# Designing a minibinder against ribosomal RNA large subunit methyltransferase H

The target is ribosomal RNA large subunit methyltransferase H from a Saprospiraceae bacterium.

Target sequence: MAFALWAIGKQKFEYLDQGIEAFSQRIRHYYRFDYQVFQQIKYRSKNLPDQIKSDEWQVIESNLKPQDLLILLDERGKEFTSVGFAEWIEKSLSTHPGKRMVFVIGGAFGFAPEAYARADQRLSLSRMTYSHLLARLIFIEQLYRACTIIRGESYHNE

Starting binder: NKIKRIIESLKEDIKALAILIKVLIQHIKENPDNKGAKAILEYYIERLKIRIRLLKEAIEEEKKSQ

Folding the sequences together gives this model.
């Protein structure tokens, strides 16, 4: 059973990455977990948003395996409570045994149409907009919490 | 036995929340115009307070059983 969180954008090596690594280690207590940040290729000429999104998709696609479940973090995606998110993950893993769940935070322009065509699900963290950097931290904490709920280690699992 | 596992789980939750809150505080200092980040910080501070209260109660319960 494996999870991945991939992000497109600037790599940070400050307090944010320390927090993300701490939660990565906590998730790895339960499941294999891969965290990667893909830096967008910088162009000196004016690039159209569609070209940028297509280039970003090429990076995502080259790292995907055909059997991966692809979940796009998108503001129009499905919203979950913490328990609902845990239940959805657990059902997805039982329905697709041995598959990796790959969660992706897109770049500044969002996702290419090919990403939506390939995606198995779209997920929203909240009804409020987060910065891309903050979204990484909040998602990884929510994934950790879902892991503890799935394994029955939450004290308030009434 | 169960009470000891609850105490350990609460300690780990508190450690995780403390890490998150520290990162959020630093993020807000560097991005003061991000009003959504303060609401998220307040949410996690409340979760931390609840976990600390529950830990104190669990420790008291353990002492009574000894």
């Amino acid at each position: 059973m494996a999870f991945a969180l991939w992000a497109i954008g600037k790599q940070k090596f400050e307090y944010l990455d320390q927090g993300i690594e701490a939660f990565s280690q906590r998730i790895r207590h339960y499941y294999r977990f891969d965290y990667q940040v893909f830096q967008q290729i910088k162009y000196r000429s004016k690039n159209l948003p569609d070209q940028i999104k297509s280039d970003e998709w090429q990076v995502i696609e080259s790292n995907l395996k055909p059997q991966d479940l692809l979940i796009l973090l998108d503001e129009r995606g499905k919203e979950f409570t913490s328990v609902g998110f845990a239940e959805w993950i657990e059902k997805s893993l039982s329905t697709h045994p041995g598959k990796r769940m790959v969660f992706v935070i897109g770049g500044a322009f969002g996702f290419a149409p090919e990403a939506y065509a390939r995606a198995d699900q779209r997920l929203s963290l909240s009804r409020m907009t987060y910065s891309h950097l903050l979204a990484r931290l909040i998602f990884i904490e929510q994934l950790y919490r879902a892991c503890t709920i799935i394994r029955g280690e939450s004290y308030h699992n009434e | 036995n169960k009470i000891k596992r609850i105490i350990e789980s609460l300690k780990e939750d508190i450690k995780a929340l403390a890490i998150l809150i520290k990162v959020l505080i630093q993020h807000i200092k560097e991005n003061p115009d991000n009003k959504g980040a303060k609401a998220i910080l307040e949410y996690y501070i409340e979760r931390l307070k609840i976990r600390i209260r529950l830990l104190k109660e669990a420790i008291e319960e353990e002492k009574k059983s000894q």

Every structure and binding outcome here is a computed prediction, and none has been measured.

## 1. K2→R and R47→Y

Would swapping K2→R and R47→Y in the starting binder hurt its grip on the target?

Result: No, the predicted grip improves, and this variant becomes the baseline, the design to beat. Position 2, in the binder's first helix, makes no lasting contact with either side chain. In the second helix, R47 forms a salt bridge with target E141 but also lies against the positive R145. Tyrosine gives up the bridge and keeps the packing on R145. Relief of charge repulsion may explain the gain, though neither swap is tested alone.

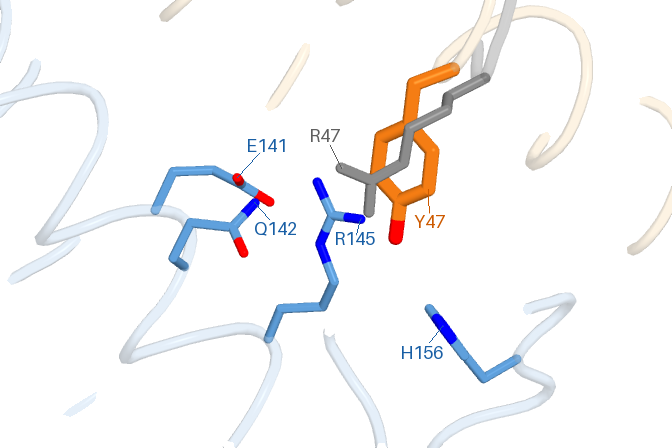
R47→Y beside target E141 and R145, with the old side chain gray, the new one orange and target residues blue. In every panel, a dashed line is a polar contact in that particular model; a bond that most other predictions lack is treated as absent in the text.

## 2. I6→Y

Is the I6→Y variant better, worse or a tie?

Result: Worse, by prediction. I6, in the first helix, rests on target Y155, whereas tyrosine lies against S154. Binder D13 and L17 pick up Y155, but S9 loses its hydrogen bond to the backbone of target E153. The larger ring may fit poorly against this loop.

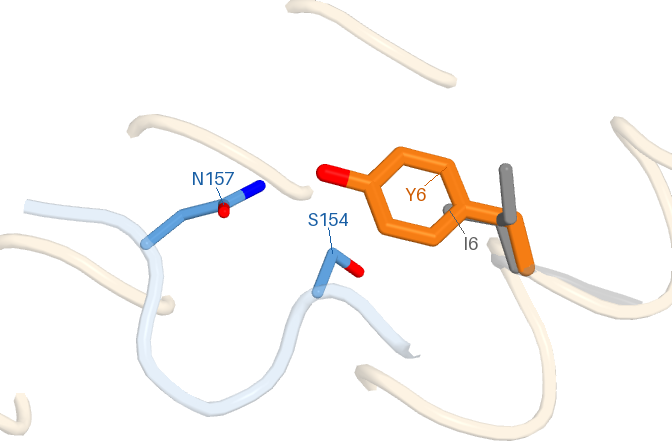
I6→Y near target S154 and N157, with the old binder laid onto the new pose.

## 3. Y47→W

Does Y47→W compromise recognition of the target?

Result: Yes, predicted recognition suffers badly. Tryptophan loses the tyrosine's packing on target R145 and finds no stable partner, while binder R51 ends up near the like charge of R145. An aromatic ring alone is apparently not enough: its size and shape matter.

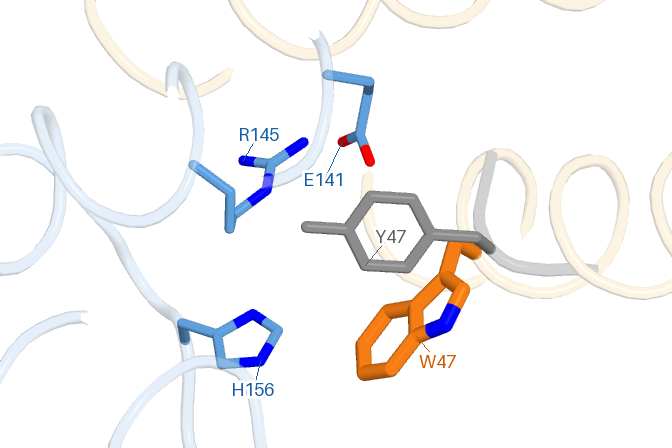
Y47→W with target E141, R145 and H156.

## 4. E12→A and L54→F

Would E12→A with L54→F loosen the binder's hold?

Result: Yes, binding is expected to weaken. E12, in the first helix, makes a salt bridge and a backbone hydrogen bond with target R26, which alanine only grazes. In the second helix, F54 keeps leucine's contact with target Y155 and adds H156. The lost charge pair is a plausible cause, but the two effects cannot be separated.

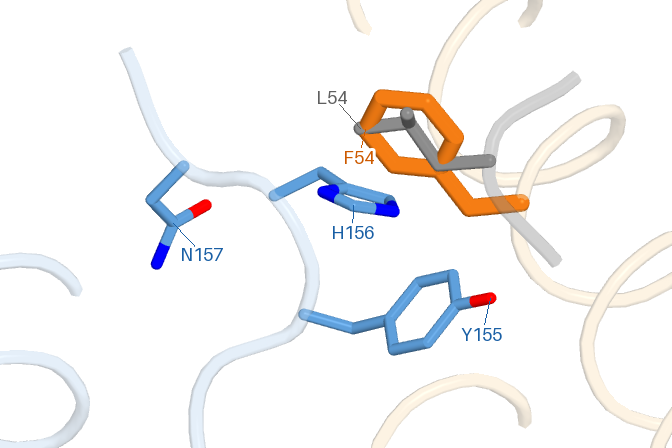
L54→F with target Y155 and H156.

## 5. R51→K and L54→N

How does R51→K with L54→N compare: better, worse or a tie?

Result: Better in the prediction, so both swaps enter the baseline. In the second helix, K51 gives up arginine's hydrogen bond to the backbone of target Y155, while N54 packs on Y155 as leucine does. In the first helix, S9 trades target E153 for a backbone hydrogen bond with R26, and E12 and D13 gain packing and a salt bridge, respectively, with that arginine. The benefit may lie in this rearrangement.

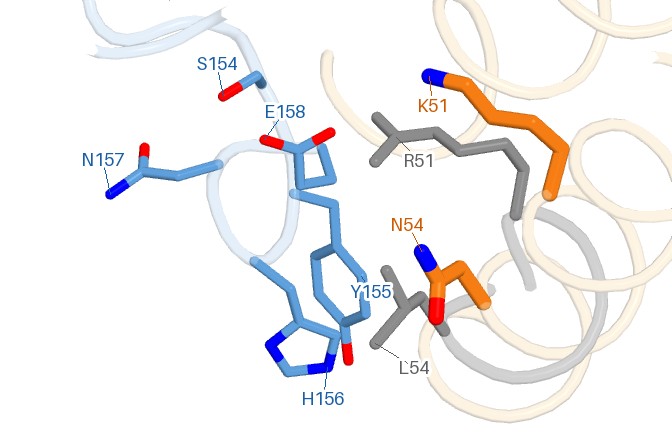
L54→N and R51→K beside target residues S154 through E158.

## 6. N54→K

Does N54→K impair recognition?

Result: Yes, the modelled loss is large. Lysine leaves target Y155 for N157. Binder I6 and L10 also lose Y155, although D13 and Y47 gain it. A long, charged side chain here seems to disturb how both helices hold that tyrosine.

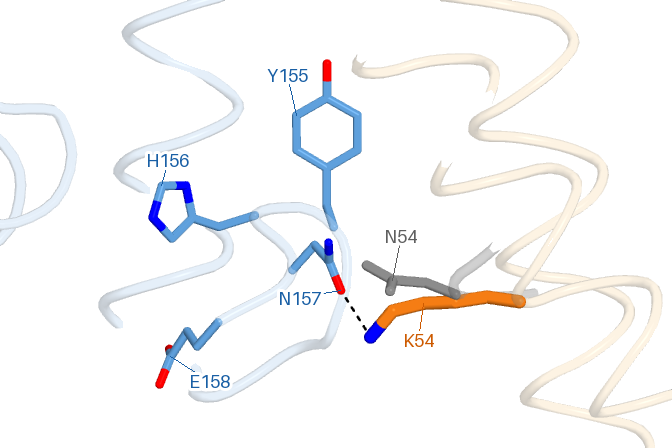
N54→K with target Y155 and N157.

## 7. E12→I and H27→F

Would E12→I with H27→F hurt the binder's grip?

Result: Yes, predicted binding weakens. I12 still lies against target R26 but cannot form a salt bridge. Later in the first helix, F27 keeps target L134 and adds S131, but loses histidine's hydrogen bond and packing with Y15. The binder also shifts on the target, so the cost is hard to assign.

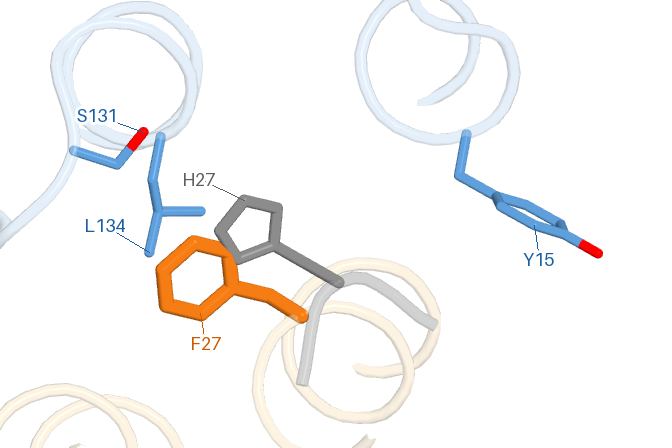
H27→F with target Y15, S131 and L134.

## 8. E12→I and I14→V

Is E12→I with I14→V better, worse or a tie?

Result: Much worse, as modelled. The salt bridge to target R26 disappears again. Position 14, in the first helix, has no consistent target contact before or after. Target Y155 exchanges binder I6 and N54 for Y47 and K51, suggesting a wider disturbance.

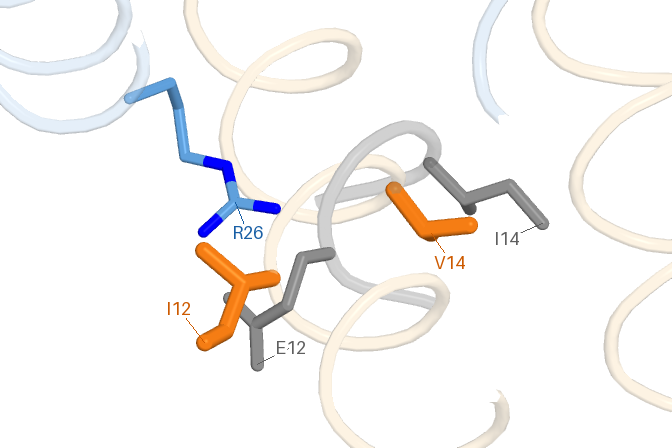
E12→I and I14→V with target R26.

## 9. S9→A and A16→L

Do S9→A and A16→L, both in the first helix, compromise recognition?

Result: Yes, predicted recognition drops sharply. A9 loses serine's backbone hydrogen bond with target R26 and only brushes S154. Where A16 touches target F23, leucine also reaches A22, R26 and Y144. Yet binder I6 and L10 come off target Y155, so the added bulk may be displacing the helix.

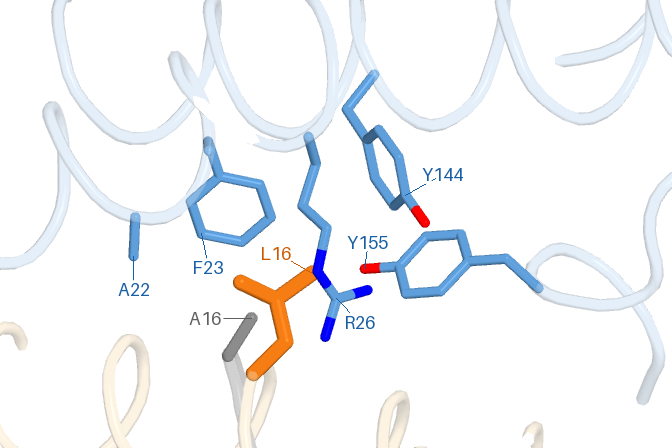
A16→L with target A22, F23, R26 and Y144.

## 10. E12→I and I40→F

Would E12→I with I40→F weaken the binder's hold?

Result: Yes, severely, according to the prediction. In the second helix, F40 keeps isoleucine's contacts with target M128 and I138 and adds Y130. However, I12 lacks the salt bridge to target R26, and binder L10 loses target Y155. The extra aromatic contact does not rescue the pair.

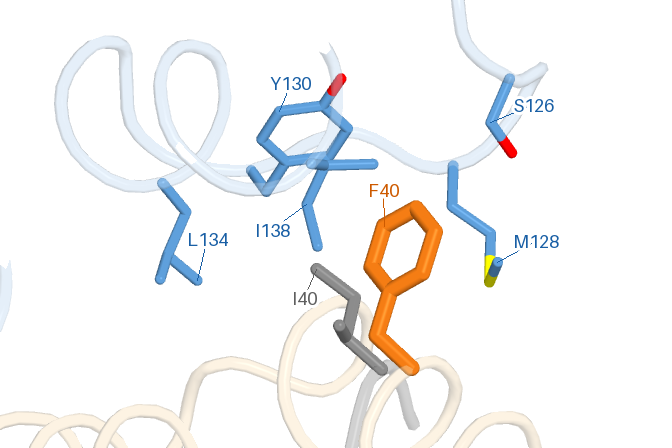
I40→F with target M128, Y130 and I138.

## 11. L17→V and A58→Y

Where does L17→V with A58→Y land: better, worse or a tie?

Result: Far worse in predicted binding. In the first helix, the shorter V17 scarcely reaches target F23, which leucine packs against. In the second, Y58 meets target E158 instead of alanine's partner, Y155. Binder E57 also loses its hydrogen bond to target H156. Either size change could be responsible.

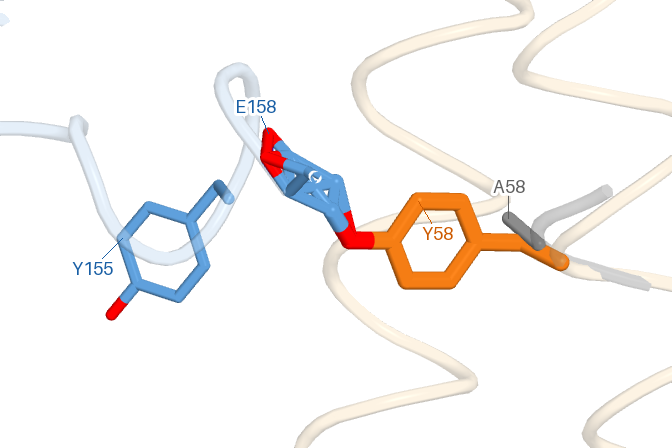
A58→Y with target Y155 and E158.

## 12. A16→F and Q26→I

Do A16→F and Q26→I impair recognition?

Result: Yes, the computed decline is steep. F16 extends beyond target F23 to A22 and R26, while position 26, farther along the first helix, stays on target Y15. As in the variant with A16→L, binder I6 and L10 lose target Y155. The repetition suggests crowding at position 16, though both variants carry a second swap.

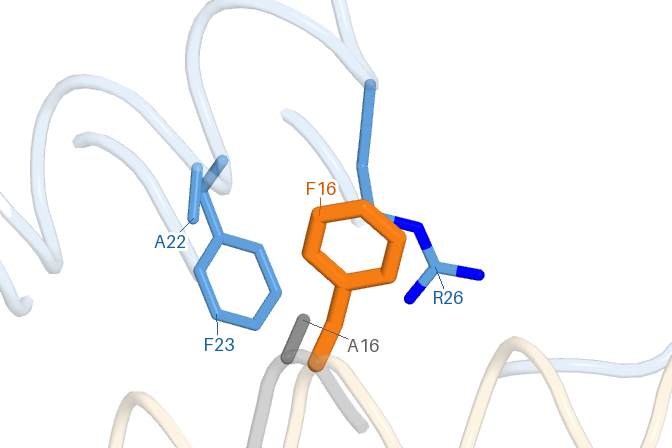
A16→F with target A22, F23 and R26.

## 13. S9→V

Would S9→V hurt the binder's grip?

Result: No, binding is predicted to improve, and V9 joins the baseline. Valine gives up the backbone hydrogen bond with target R26 and packs on E153. Binder R5 gains packing and a salt bridge with E153 too, although D13 loses its bridge to target R26. A small branched side chain probably seats this end of the first helix better against the target's loop.

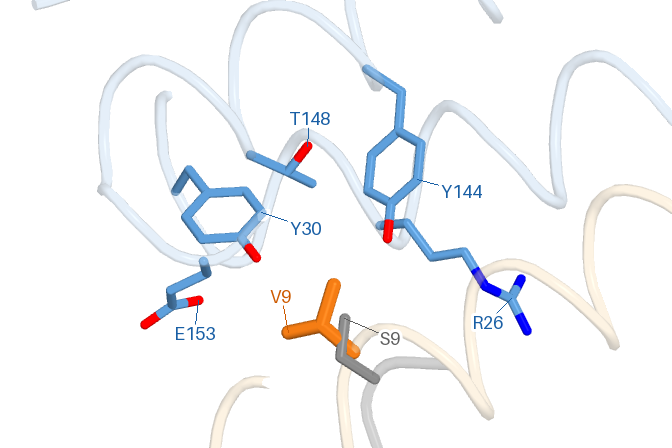
S9→V with target R26 and E153.

## 14. I19→L and L20→V

Is I19→L with L20→V better, worse or a tie?

Result: Much worse, by prediction. In the middle of the first helix, position 19 moves from target A22 to G19. V20 retains target F23 and L137 but no longer reaches E141. Both swaps preserve hydrophobicity, so this patch appears sensitive to length and branching.

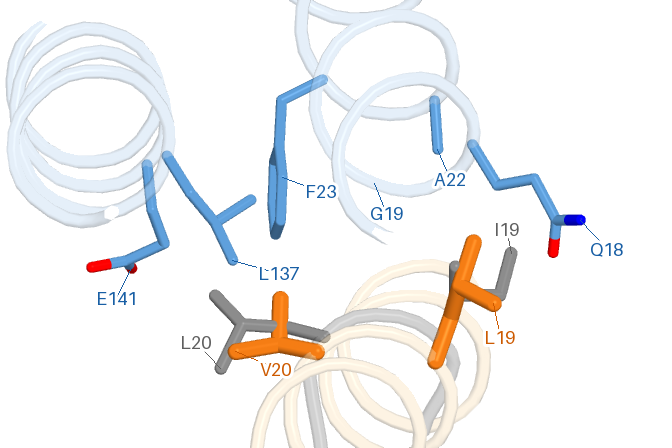
L20→V and I19→L with target G19, A22, F23, L137 and E141.

## 15. Q26→R and A39→G

Do the binder swaps Q26→R and A39→G compromise recognition?

Result: No, predicted recognition is about the same, and the baseline stays. Arginine lies on target Y15 as glutamine does, probably using its similar hydrocarbon stem. Position 39, in the second helix, makes no persistent target contact either way.

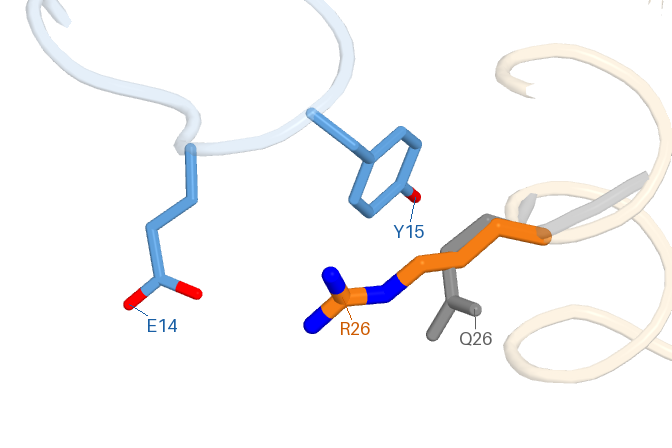
Binder Q26→R with target E14 and Y15.

## 16. E12→I

Would E12→I alone loosen the binder's hold?

Result: Yes, binding is expected to weaken. Isoleucine keeps the backbone hydrogen bond with target R26 and packs against it, but the salt bridge is gone. This isolated swap points to the value of the negative charge, consistent with every earlier variant that replaces E12.

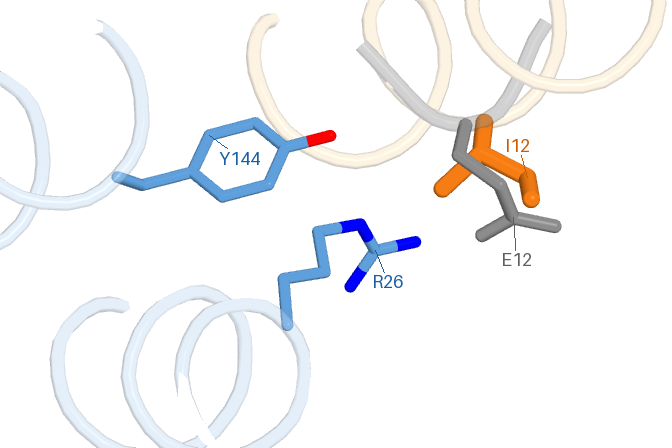
E12→I with target R26 and Y144.

## 17. H27→F and A39→G

Is H27→F with A39→G better, worse or a tie?

Result: A predicted tie, leaving the baseline unchanged. F27 keeps target L134 but loses the hydrogen bond and packing with Y15, and G39 again has no lasting contact. That bond seems dispensable, which suggests E12→I is the costlier swap in variant 7.

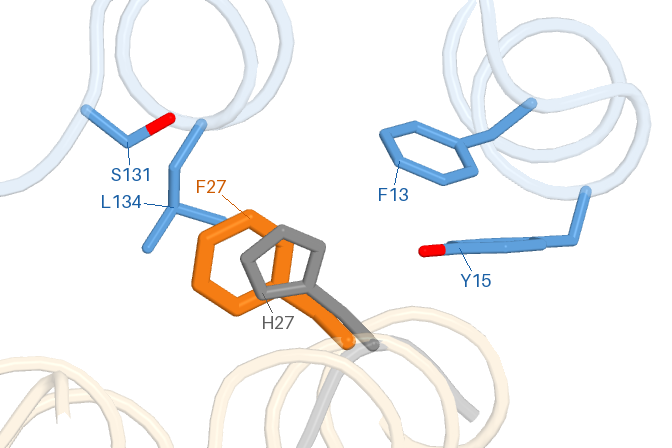
H27→F with target Y15 and L134.

## 18. V23→I and N54→L

Do V23→I and N54→L impair recognition?

Result: Yes, modelled recognition falls a long way. In the first helix, I23 adds target L16 to valine's contacts with Y15 and L137, while L54 stays on Y155. Binder I19 loses target A22, and E57 loses Y155. Crowding at 23 or the return to leucine at 54 could be the cause, but the contacts do not settle it.

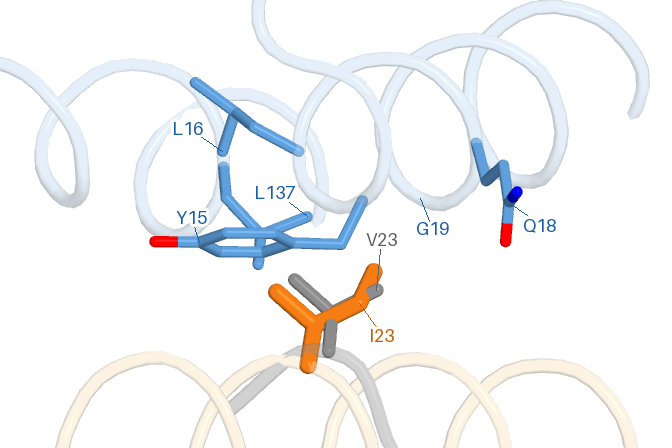
V23→I with target Y15, L16 and L137.

## 19. R2→L and E30→L

Would R2→L with E30→L hurt the binder's grip?

Result: No, predicted binding holds about steady, and neither swap is kept. At opposite ends of the first helix, L2 loses arginine's hydrogen bond to the backbone of target G152, and L30 loses glutamate's bond to Y15 while still packing there. Binder N54 gains a hydrogen bond to target N157, which may compensate.

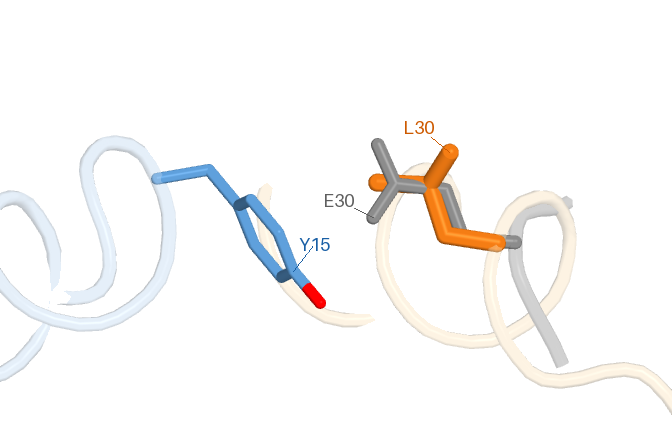
E30→L with target Y15.

## What this target wants from a binder

The best design is variant 13, carrying K2→R, S9→V, R47→Y, R51→K and L54→N. It is predicted to bind far better than the starting binder, with a confidently modelled interface.

Final binder: NRIKRIIEVLKEDIKALAILIKVLIQHIKENPDNKGAKAILEYYIEYLKIKIRNLKEAIEEEKKSQ

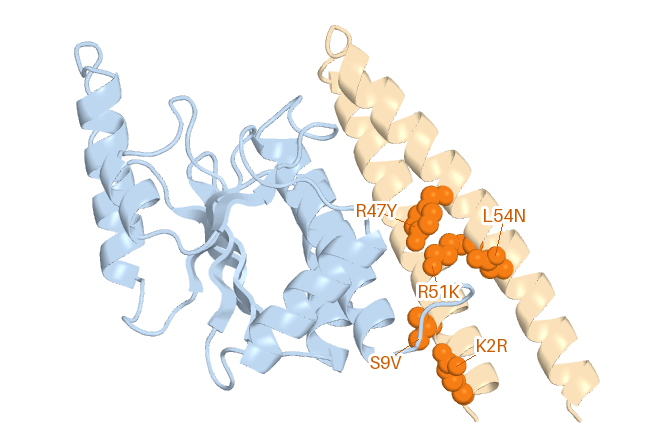
The final complex, with the target pale blue, the binder pale orange and side chains that differ from the start as orange spheres.

The predictions favor a closely fitted hydrophobic face on the binder's first helix: a small A16, with I19, L20, V23 and L24, against target Y15, A22, F23, L134 and L137. They also favor an acidic E12 opposite target R26, and a compact V9 on target E153, where binder R5 adds a salt bridge.

On the second helix, the favored design uses I40 against target Y130 and I138, and tyrosines at 43, 44 and 47 to engage target E141 and R145. Both helices hold target Y155, through I6, L10, N54, E57, A58 and E61. Binder positions 2, 26, 27, 30 and 39 appear more forgiving.

The predictions argue against tyrosine at 6, tryptophan at 47, lysine at 54 and losing the charge at 12. Paired swaps also caution against enlarging 16, 23, 40 or 58, or shortening 17 or 20. On this target, extra contacts from a bigger side chain often come with losses elsewhere.